# Mutating a minibinder against a WXG100 family protein

The target was a WXG100 family type VII secretion target from Catenuloplanes.

Target sequence: MTGPGNELFLNPERAAQGARDLTDAGSDFLSQQKSVGAQIQSLSSGPPWGADEIGAAFETKYRQIETQVLQGWEKLGTYLEDLGESATHAVQQSTATEEANDVIVRQAWRSS

Starting binder: SDKEMLEKIAEKYPQLKEHTDETIKNLEELPPGSERLQKIVALLLKSALSIADKNPNEEINEIAIAAILIAASKIAAIFAQ

The predicted pose of the binder on its target:
Amino acid sequence: MTGPGNELFLNPERAAQGARDLTDAGSDFLSQQKSVGAQIQSLSSGPPWGADEIGAAFETKYRQIETQVLQGWEKLGTYLEDLGESATHAVQQSTATEEANDVIVRQAWRSS
Amino acid sequence: SDKEMLEKIAEKYPQLKEHTDETIKNLEELPPGSERLQKIVALLLKSALSIADKNPNEEINEIAIAAILIAASKIAAIFAQ
């Protein structure tokens, strides 16, 4: 395996640090998304395009874009947190697999 | 300014230049009295730069910044008429 699992096996302490950095980045993404979302809602209240029929059409288009970007941002932050947690779990599994393989090899050698 | 922020994003992520160029063009076409919309766009661009500065994952940075630029461009395009 040439991907991230192989690098995690080679240097588990550095891999664990990388996993924590990803989780922290996801948390920062979500915090920033909340802050930006609140500010955008304030700026777009009492809508700048007016509340008449023409303004309502603009608001419909604007709210679709706002929802898409804020929901996508939230999903990316959640993805980063989940990726960090999955990477942490992979480091733990790689370490446990390495030790189990050592035991199996030693046991096989003795039986022969 | 928005233009300066967009140029900084394109300098760090050249693959996003099409998005930054489109956003600049649409912002230049905004009608007078678009101050609150300009603030919304500026906030999005500031957030994109903050992501680029703080997050260590370059692949996720590019995805997030692209999504933010696309939103900024679409917002500007709706009201550029």
């Amino acid at each position: 395996m040439t991907g991230p699992g192989n690098e995690l096996f080679l240097n588990p302490e550095r891999a664990a640090q990388g996993a924590r950095d990803l989780t922290d980045a996801g948390s920062d993404f979500l915090s920033q998304q909340k802050s930006v979302g609140a500010q955008i809602q304030s700026l777009s209240s009492g809508p700048p395009w007016g509340a008449d029929e023409i303004g309502a059409a603009f608001e419909t288009k604007y709210r679709q874009i706002e929802t898409q970007v804020l929901q996508g941002w939230e999903k990316l932050g959640t993805y980063l947190e989940d990726l960090g947690e999955s990477a942490t779990h992979a480091v733990q599994q790689s370490t446990a697999t390495e030790e189990a393989n050592d035991v199996i090899v030693r046991q096989a050698w003795r039986s022969s | 300014s928005d233009k300066e922020m967009l140029e900084k994003i394109a300098e760090k992520y050249p693959q996003l230049k099409e998005h930054t160029d489109e956003t600049i063009k649409n912002l230049e076409e905004l009608p007078p009295g678009s101050e609150r919309l300009q603030k919304i766009v500026a906030l999005l661009l500031k957030s994109a730069l903050s992501i680029a500065d703080k997050n260590p994952n370059e692949e996720i940075n590019e995805i997030a910044i692209a999504a933010i630029l696309i939103a900024a461009s679409k917002i500007a395009a709706i009201f550029a008429q």

All structures and changes in binding described here came from computation, not from measurement.

## The nonpolar faces of binder helices 3 and 4

The first candidate carried I40W and I78F, and its predicted binding was much weaker than the starting design's. Binder Ile40, on helix 3, had rested against target Ile40, Leu43 and Tyr62, while binder Ile78, on helix 4, had met target Lys61 and Ile65. The mutant could not be placed reliably on the target, so crowding by the larger rings was only a possible explanation.

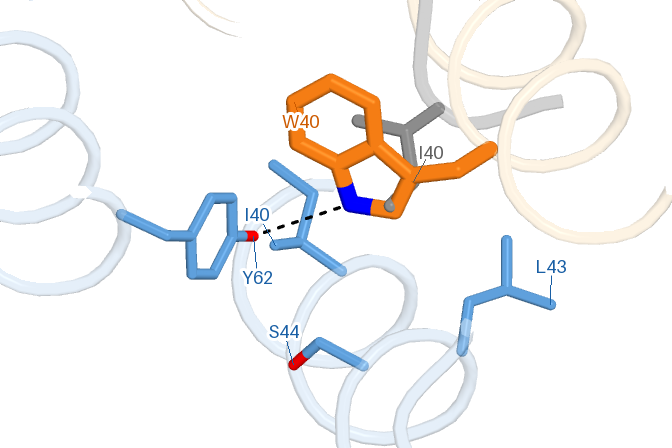
I40W beside target Ile40, Leu43, Ser44 and Tyr62, with the old side chain gray, the new one orange and target residues blue. Dashes in these pictures mark polar contacts in a single prediction; a bond that most other predictions lack is treated as absent in the text.

L44V, I51Q and I68Q, again made in the starting design, were strongly disfavored by the calculation. Binder Ile51 had covered target Phe29 and Trp73, and binder Ile68 had shared that tryptophan; Leu44 had only grazed the target. No dependable complex emerged. Burying polar amides against aromatic rings, without hydrogen-bond partners, was a plausible cost.

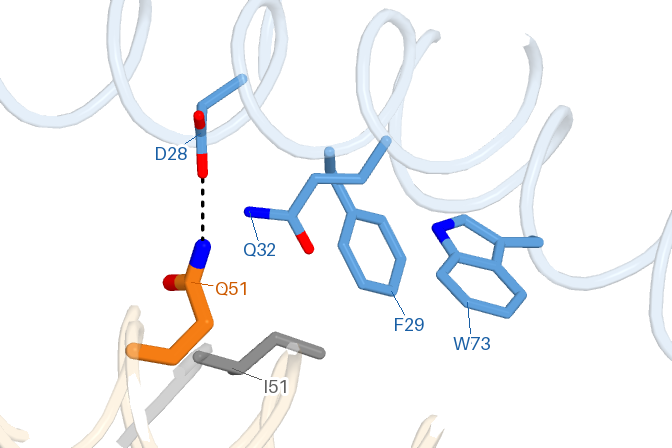
I51Q with target Asp28, Phe29, Gln32 and Trp73.

With A64K and A67F, both on helix 4, predicted binding became much stronger. Binder Ala67 had scarcely reached target Val69, whereas Phe67 lay across target Val69, Gly72, Trp73 and Leu76. Glycine has no side chain, so the ring probably filled a hollow above Gly72. Binder Lys64 kept alanine's contact with target Phe29 and added Leu80. The binder also shifted, bringing its Leu44 against target Ile40 and Trp73. Neither mutation was tested alone, and both entered the working design.

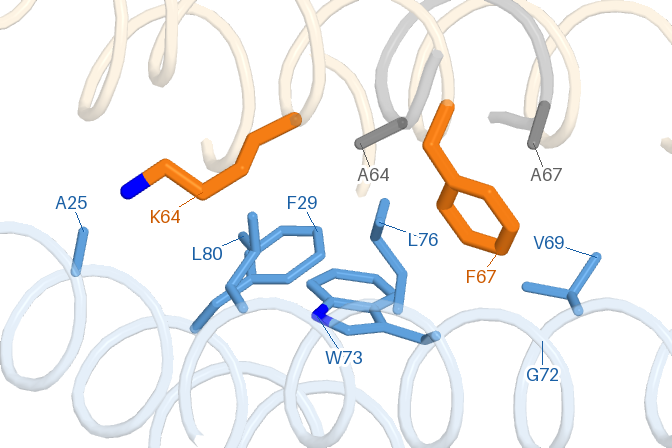
A67F and A64K among target Phe29, Val69, Gly72, Trp73, Leu76 and Leu80.

The next candidate combined L43Q, I68Y and F79Y and was predicted to bind far more weakly than this working design. Binder Leu43 had touched target Val36 and Gln39, binder Ile68 target Phe29 and Trp73, and binder Phe79 target Phe58. Each mutation brought a polar group to a largely nonpolar contact, but without a trustworthy modelled complex the cause stayed uncertain.

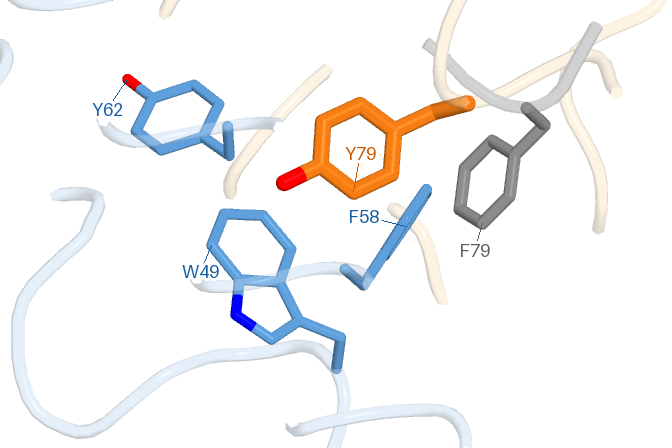
F79Y laid onto the earlier design's pose, near target Trp49, Phe58 and Tyr62.

L43S, I51S and I78D were also heavily disfavored. The binder settled in a different orientation: its residue 43 left target Val36 and Gln39 for Pro48, and its residue 51 left target Phe29. Binder Asp78 formed a salt bridge with target Lys61 but gave up isoleucine's contacts with target Phe58, Tyr62 and Ile65. The charge pair apparently could not repay so much lost hydrophobic packing.

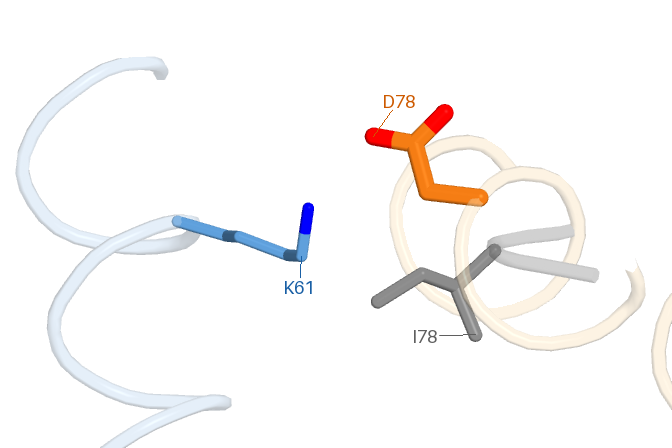
I78D and target Lys61, with the old binder laid onto the new pose.

Predicted binding was weaker with F67G and F79M. Binder Gly67 made no lasting contact where the ring had spanned target Val69 to Leu76, and binder Met79 only brushed target Phe58. Losing either aromatic ring could have mattered, as could glycine's tendency to loosen a helix.

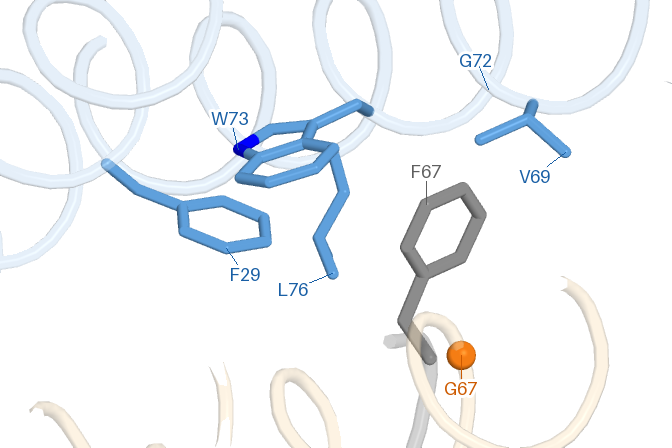
F67G opposite target Val69, Gly72, Trp73 and Leu76.

K39V with I68L left predicted binding essentially unchanged, and neither was kept. Binder Val39 touched target Leu43 as lysine had, while binder Leu68 preserved the contacts with target Phe29 and Trp73. That aromatic pair seemed to accept either aliphatic side chain.

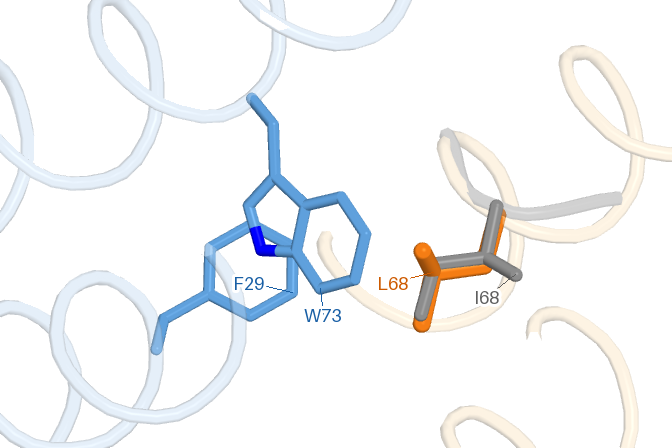
I68L against target Phe29 and Trp73.

## The binder loop and the target helix bearing Asp21 and Gln32

The calculation favored the next candidate, N26L, K39E and P56K. In the loop between helices 3 and 4, binder Pro56 had made no persistent contact, but Lys56 reached target Asp21 and formed a salt bridge. Binder Glu39 still leaned on target Leu43, and binder residue 26, on helix 2, remained outside the interface. Binder Ser50 also gained a hydrogen bond to target Gln32. The new charge pair was a plausible contributor, though never isolated. All three mutations joined the working design.

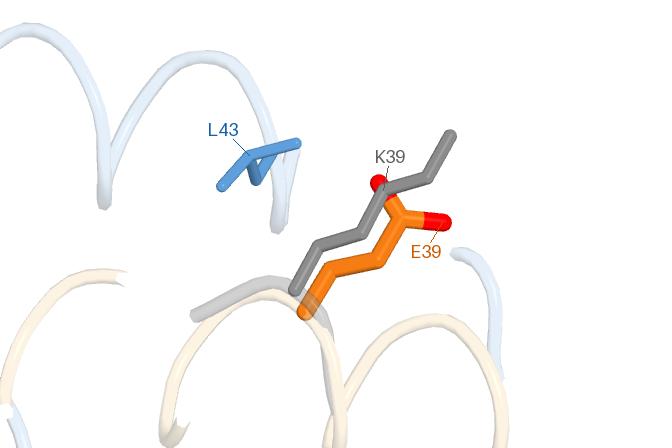
K39E beside target Leu43.

L44F and I51A weakened predicted binding. Binder Phe44 added target Val36 and Val69 to leucine's contacts with target Ile40 and Trp73, yet binder Ala51 no longer reached target Phe29, and the hydrogen bond from binder Ser50 to target Gln32 disappeared. Extra bulk at one site may have disturbed its neighbours, or simply failed to offset the gap at the other.

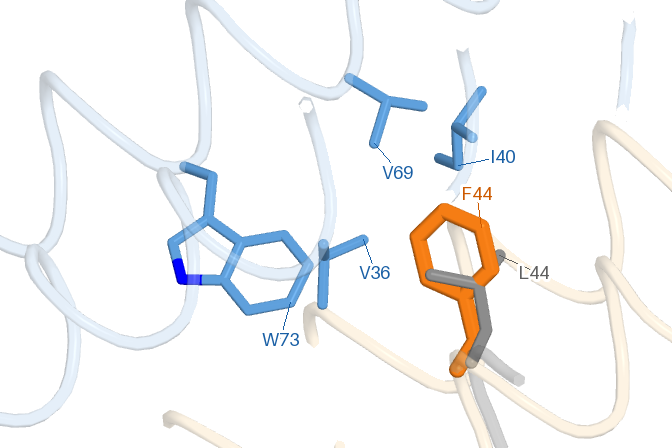
L44F among target Val36, Ile40, Val69 and Trp73.

A candidate with E39Q, S50P and K64H was disfavored as well. Binder Gln39 drew back from target Leu43, and binder Pro50 could not supply serine's hydrogen bond to target Gln32. Binder His64 hydrogen-bonded to target Trp73 but surrendered lysine's bond to the backbone of target Ala25 and its contact with Leu80. The salt bridge to target Asp21 was also lost, leaving several possible causes.

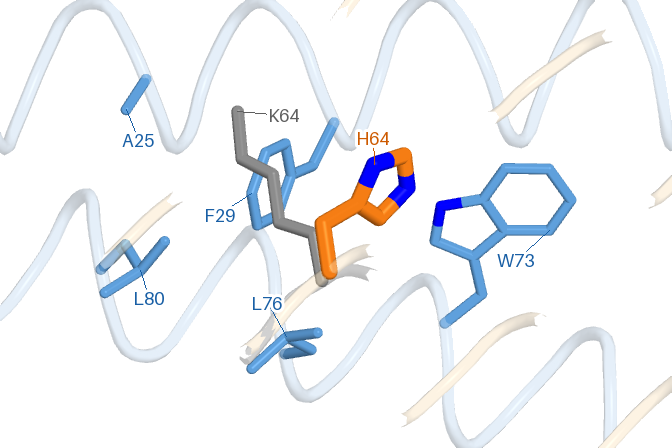
K64H with target Ala25, Phe29, Trp73 and Leu80.

L43P, S47T and N57D made little difference to predicted binding and were not adopted. Binder Pro43 met target Gln39, Ile40 and Leu43, although proline usually strains a helix. Binder Ser47 had offered a backbone hydrogen bond to target Gln32, whereas Thr47, with its extra methyl group, nestled against target Gln32, Val36 and Trp73. Binder Asp57 sat near the like charge of target Asp21, so gains and costs may have cancelled.

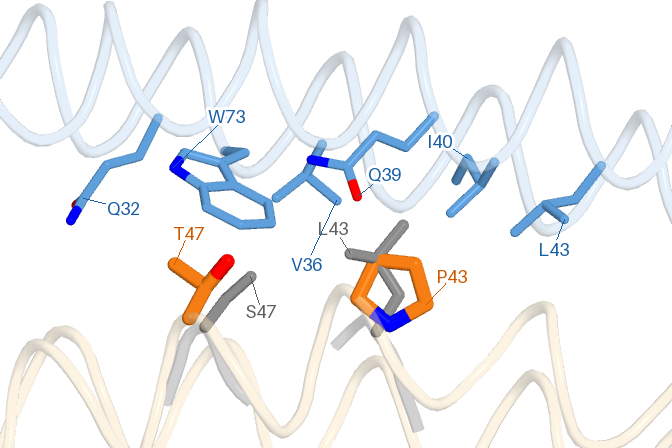
L43P and S47T with target Gln32, Val36, Gln39, Ile40, Leu43 and Trp73.

## Binder helix 4 over target Phe29 and Gly72

For F67Y and I75M, the prediction was again about level with the working design, which was retained. Binder Tyr67 kept a ring over target Gly72, Trp73 and Leu76 and hydrogen-bonded to the backbone of target Val69 and Trp73. Binder Met75 engaged target Tyr62 and Glu66, where isoleucine had made only glancing contact. A hydroxyl gives up bonds to water when buried, which may explain why the new bonds brought no evident gain.

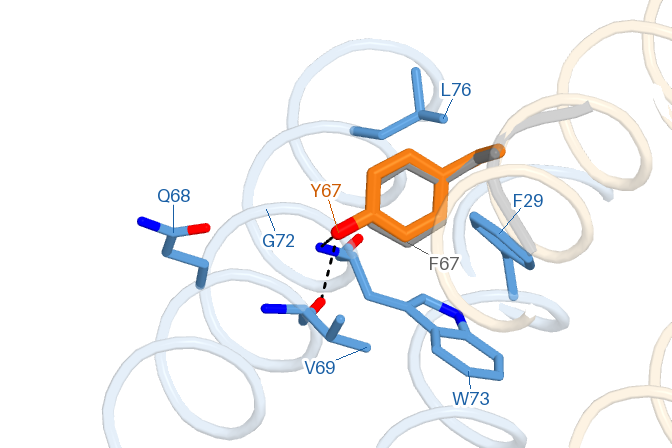
F67Y near target Val69, Gly72, Trp73 and Leu76.

S47T, F67P and I78D made predicted binding much weaker. Binder Thr47 repeated the contacts it had made in the earlier neutral candidate, making it the least likely cause. Binder Pro67 retained only target Leu76 and may have distorted helix 4. Binder Asp78 again paired with target Lys61 while losing Tyr62, and the loop's salt bridge to target Asp21 broke.

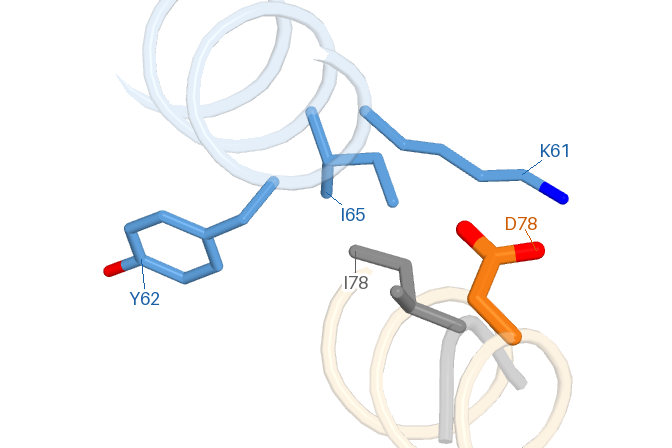
I78D beside target Lys61, Tyr62 and Ile65.

The calculation disfavored E59F with K64F. Binder residue 59 had no stable partner before or after. Binder Phe64 added contact with target Leu76 but could not hydrogen-bond to target Ala25. Elsewhere, binder Lys56 lost target Asp21 and binder Ser47 lost its bond to target Gln32. These losses may have outweighed a new salt bridge between binder Lys54 and target Asp28.

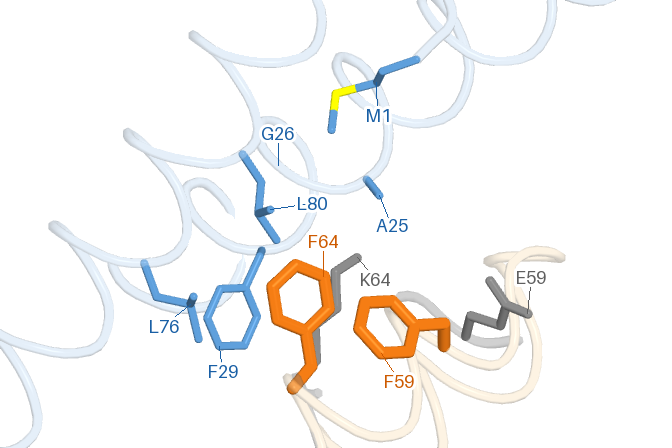
K64F and E59F with target Ala25, Phe29, Leu76 and Leu80.

L37I, E59K and K64E were roughly neutral in the calculation and were not carried forward. Binder Ile37 sat more closely against target Trp49, while binder Lys59 found no steady partner. Binder Glu64 lost target Ala25 but kept Phe29 and Leu80. Here the salt bridge to target Asp28 appeared while the one to Asp21 survived. A positive charge at binder position 64 thus seemed dispensable, at least in this combination.

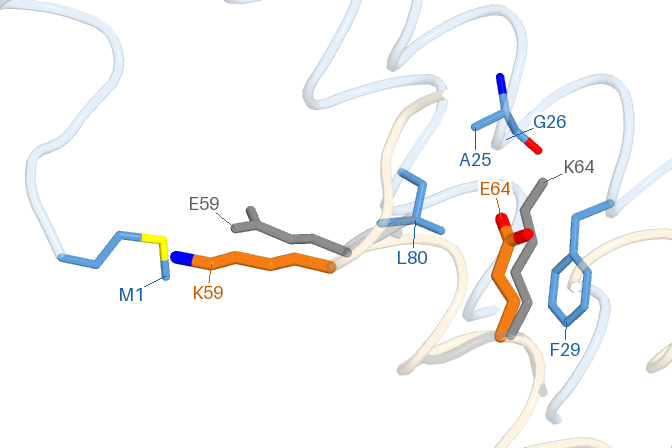
K64E and E59K with target Ala25, Gly26, Phe29 and Leu80.

## Binder helix 3 around target Leu43

Predicted binding was far weaker after I40L and S47D. Binder Leu40 kept most of isoleucine's partners, losing target Ser44, and binder Asp47 hydrogen-bonded to target Gln32. Further along the helix, however, binder Ser50 and Ile51 both lost that glutamine, and Ile51 also left target Phe29. A carboxylate near nonpolar surface, or the altered branching at position 40, could have unsettled this stretch.

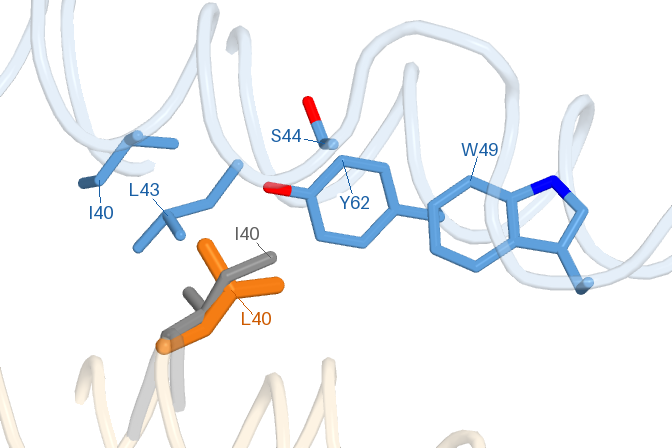
I40L among target Ile40, Leu43, Ser44, Trp49 and Tyr62.

L37M, L43A and F67Y produced no appreciable change in predicted binding, so the working design stood. Binder Met37 reached target Pro48 and Trp49, while binder Ala43 kept target Gln39 but lost Val36. Binder Tyr67 again bonded to the target backbone, supporting the idea that either ring suited this site.

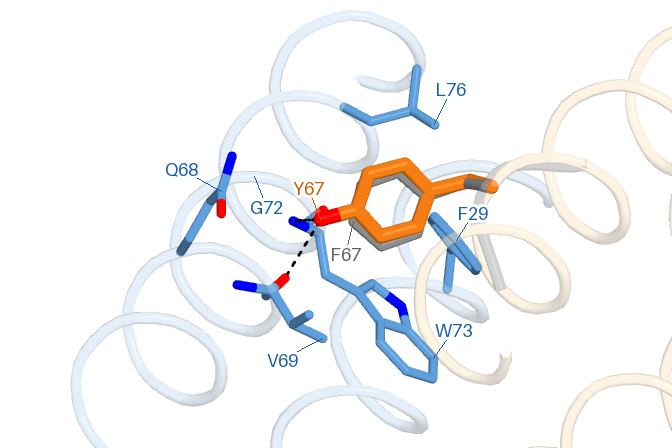
F67Y with target Gln68, Val69, Gly72, Trp73 and Leu76.

The pairing of I40R and K64E was strongly disfavored, and the model gave no reliable binding arrangement. Binder Ile40 had sat among target Ile40, Leu43, Ser44 and Tyr62, and binder Lys64 against target Ala25, Phe29 and Leu80. Because K64E had been tolerated in another combination, the likelier cause was a long, charged arginine in a mostly hydrophobic site.

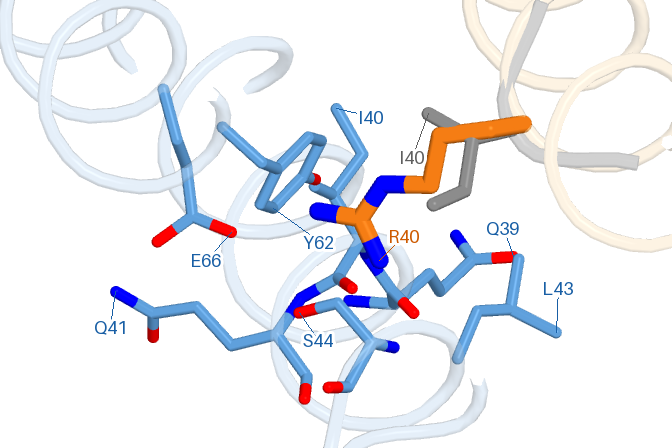
I40R laid onto the earlier design's pose, near target Ile40, Leu43, Ser44 and Tyr62.

## The interface as a whole

The best design carried N26L, K39E, P56K, A64K and A67F. Its predicted binding was much stronger than the starting design's, and its interface was modelled with confidence.

Final binder: SDKEMLEKIAEKYPQLKEHTDETIKLLEELPPGSERLQEIVALLLKSALSIADKNKNEEINEIKIAFILIAASKIAAIFAQ

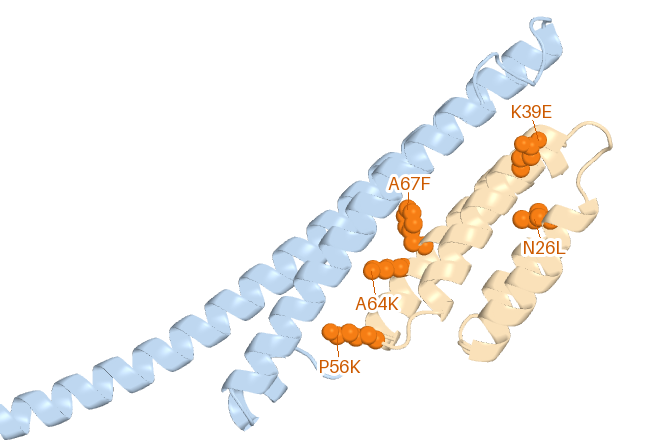
The final complex, with the target pale blue, the binder pale orange and side chains that differ from the start as orange spheres.

The predictions favored a hydrophobic face across binder helices 3 and 4, although mutations always came in groups and each position's preference was an inference. Binder position 67 did best with an aromatic ring, phenylalanine or tyrosine, over target Gly72 and Trp73. Isoleucine suited binder position 40 against target Leu43 and Tyr62, position 51 against target Phe29, and position 78 against target Tyr62 and Ile65. Isoleucine or leucine served at binder position 68, and phenylalanine at 79, beside target Trp49 and Phe58.

Around that face, the predictions favored binder Lys56 paired with target Asp21, binder Ser50 bonded to target Gln32, and a flexible lysine or glutamate, rather than a ring, at binder position 64. Binder positions 37 and 39 tolerated variety, and 43 accepted alanine or proline. The changes to avoid were those found in disfavored candidates: replacing binder Ile40, shrinking Ile51, removing the ring at 67, or placing polar groups at 43, 51 or 68 or aspartate at 47 or 78.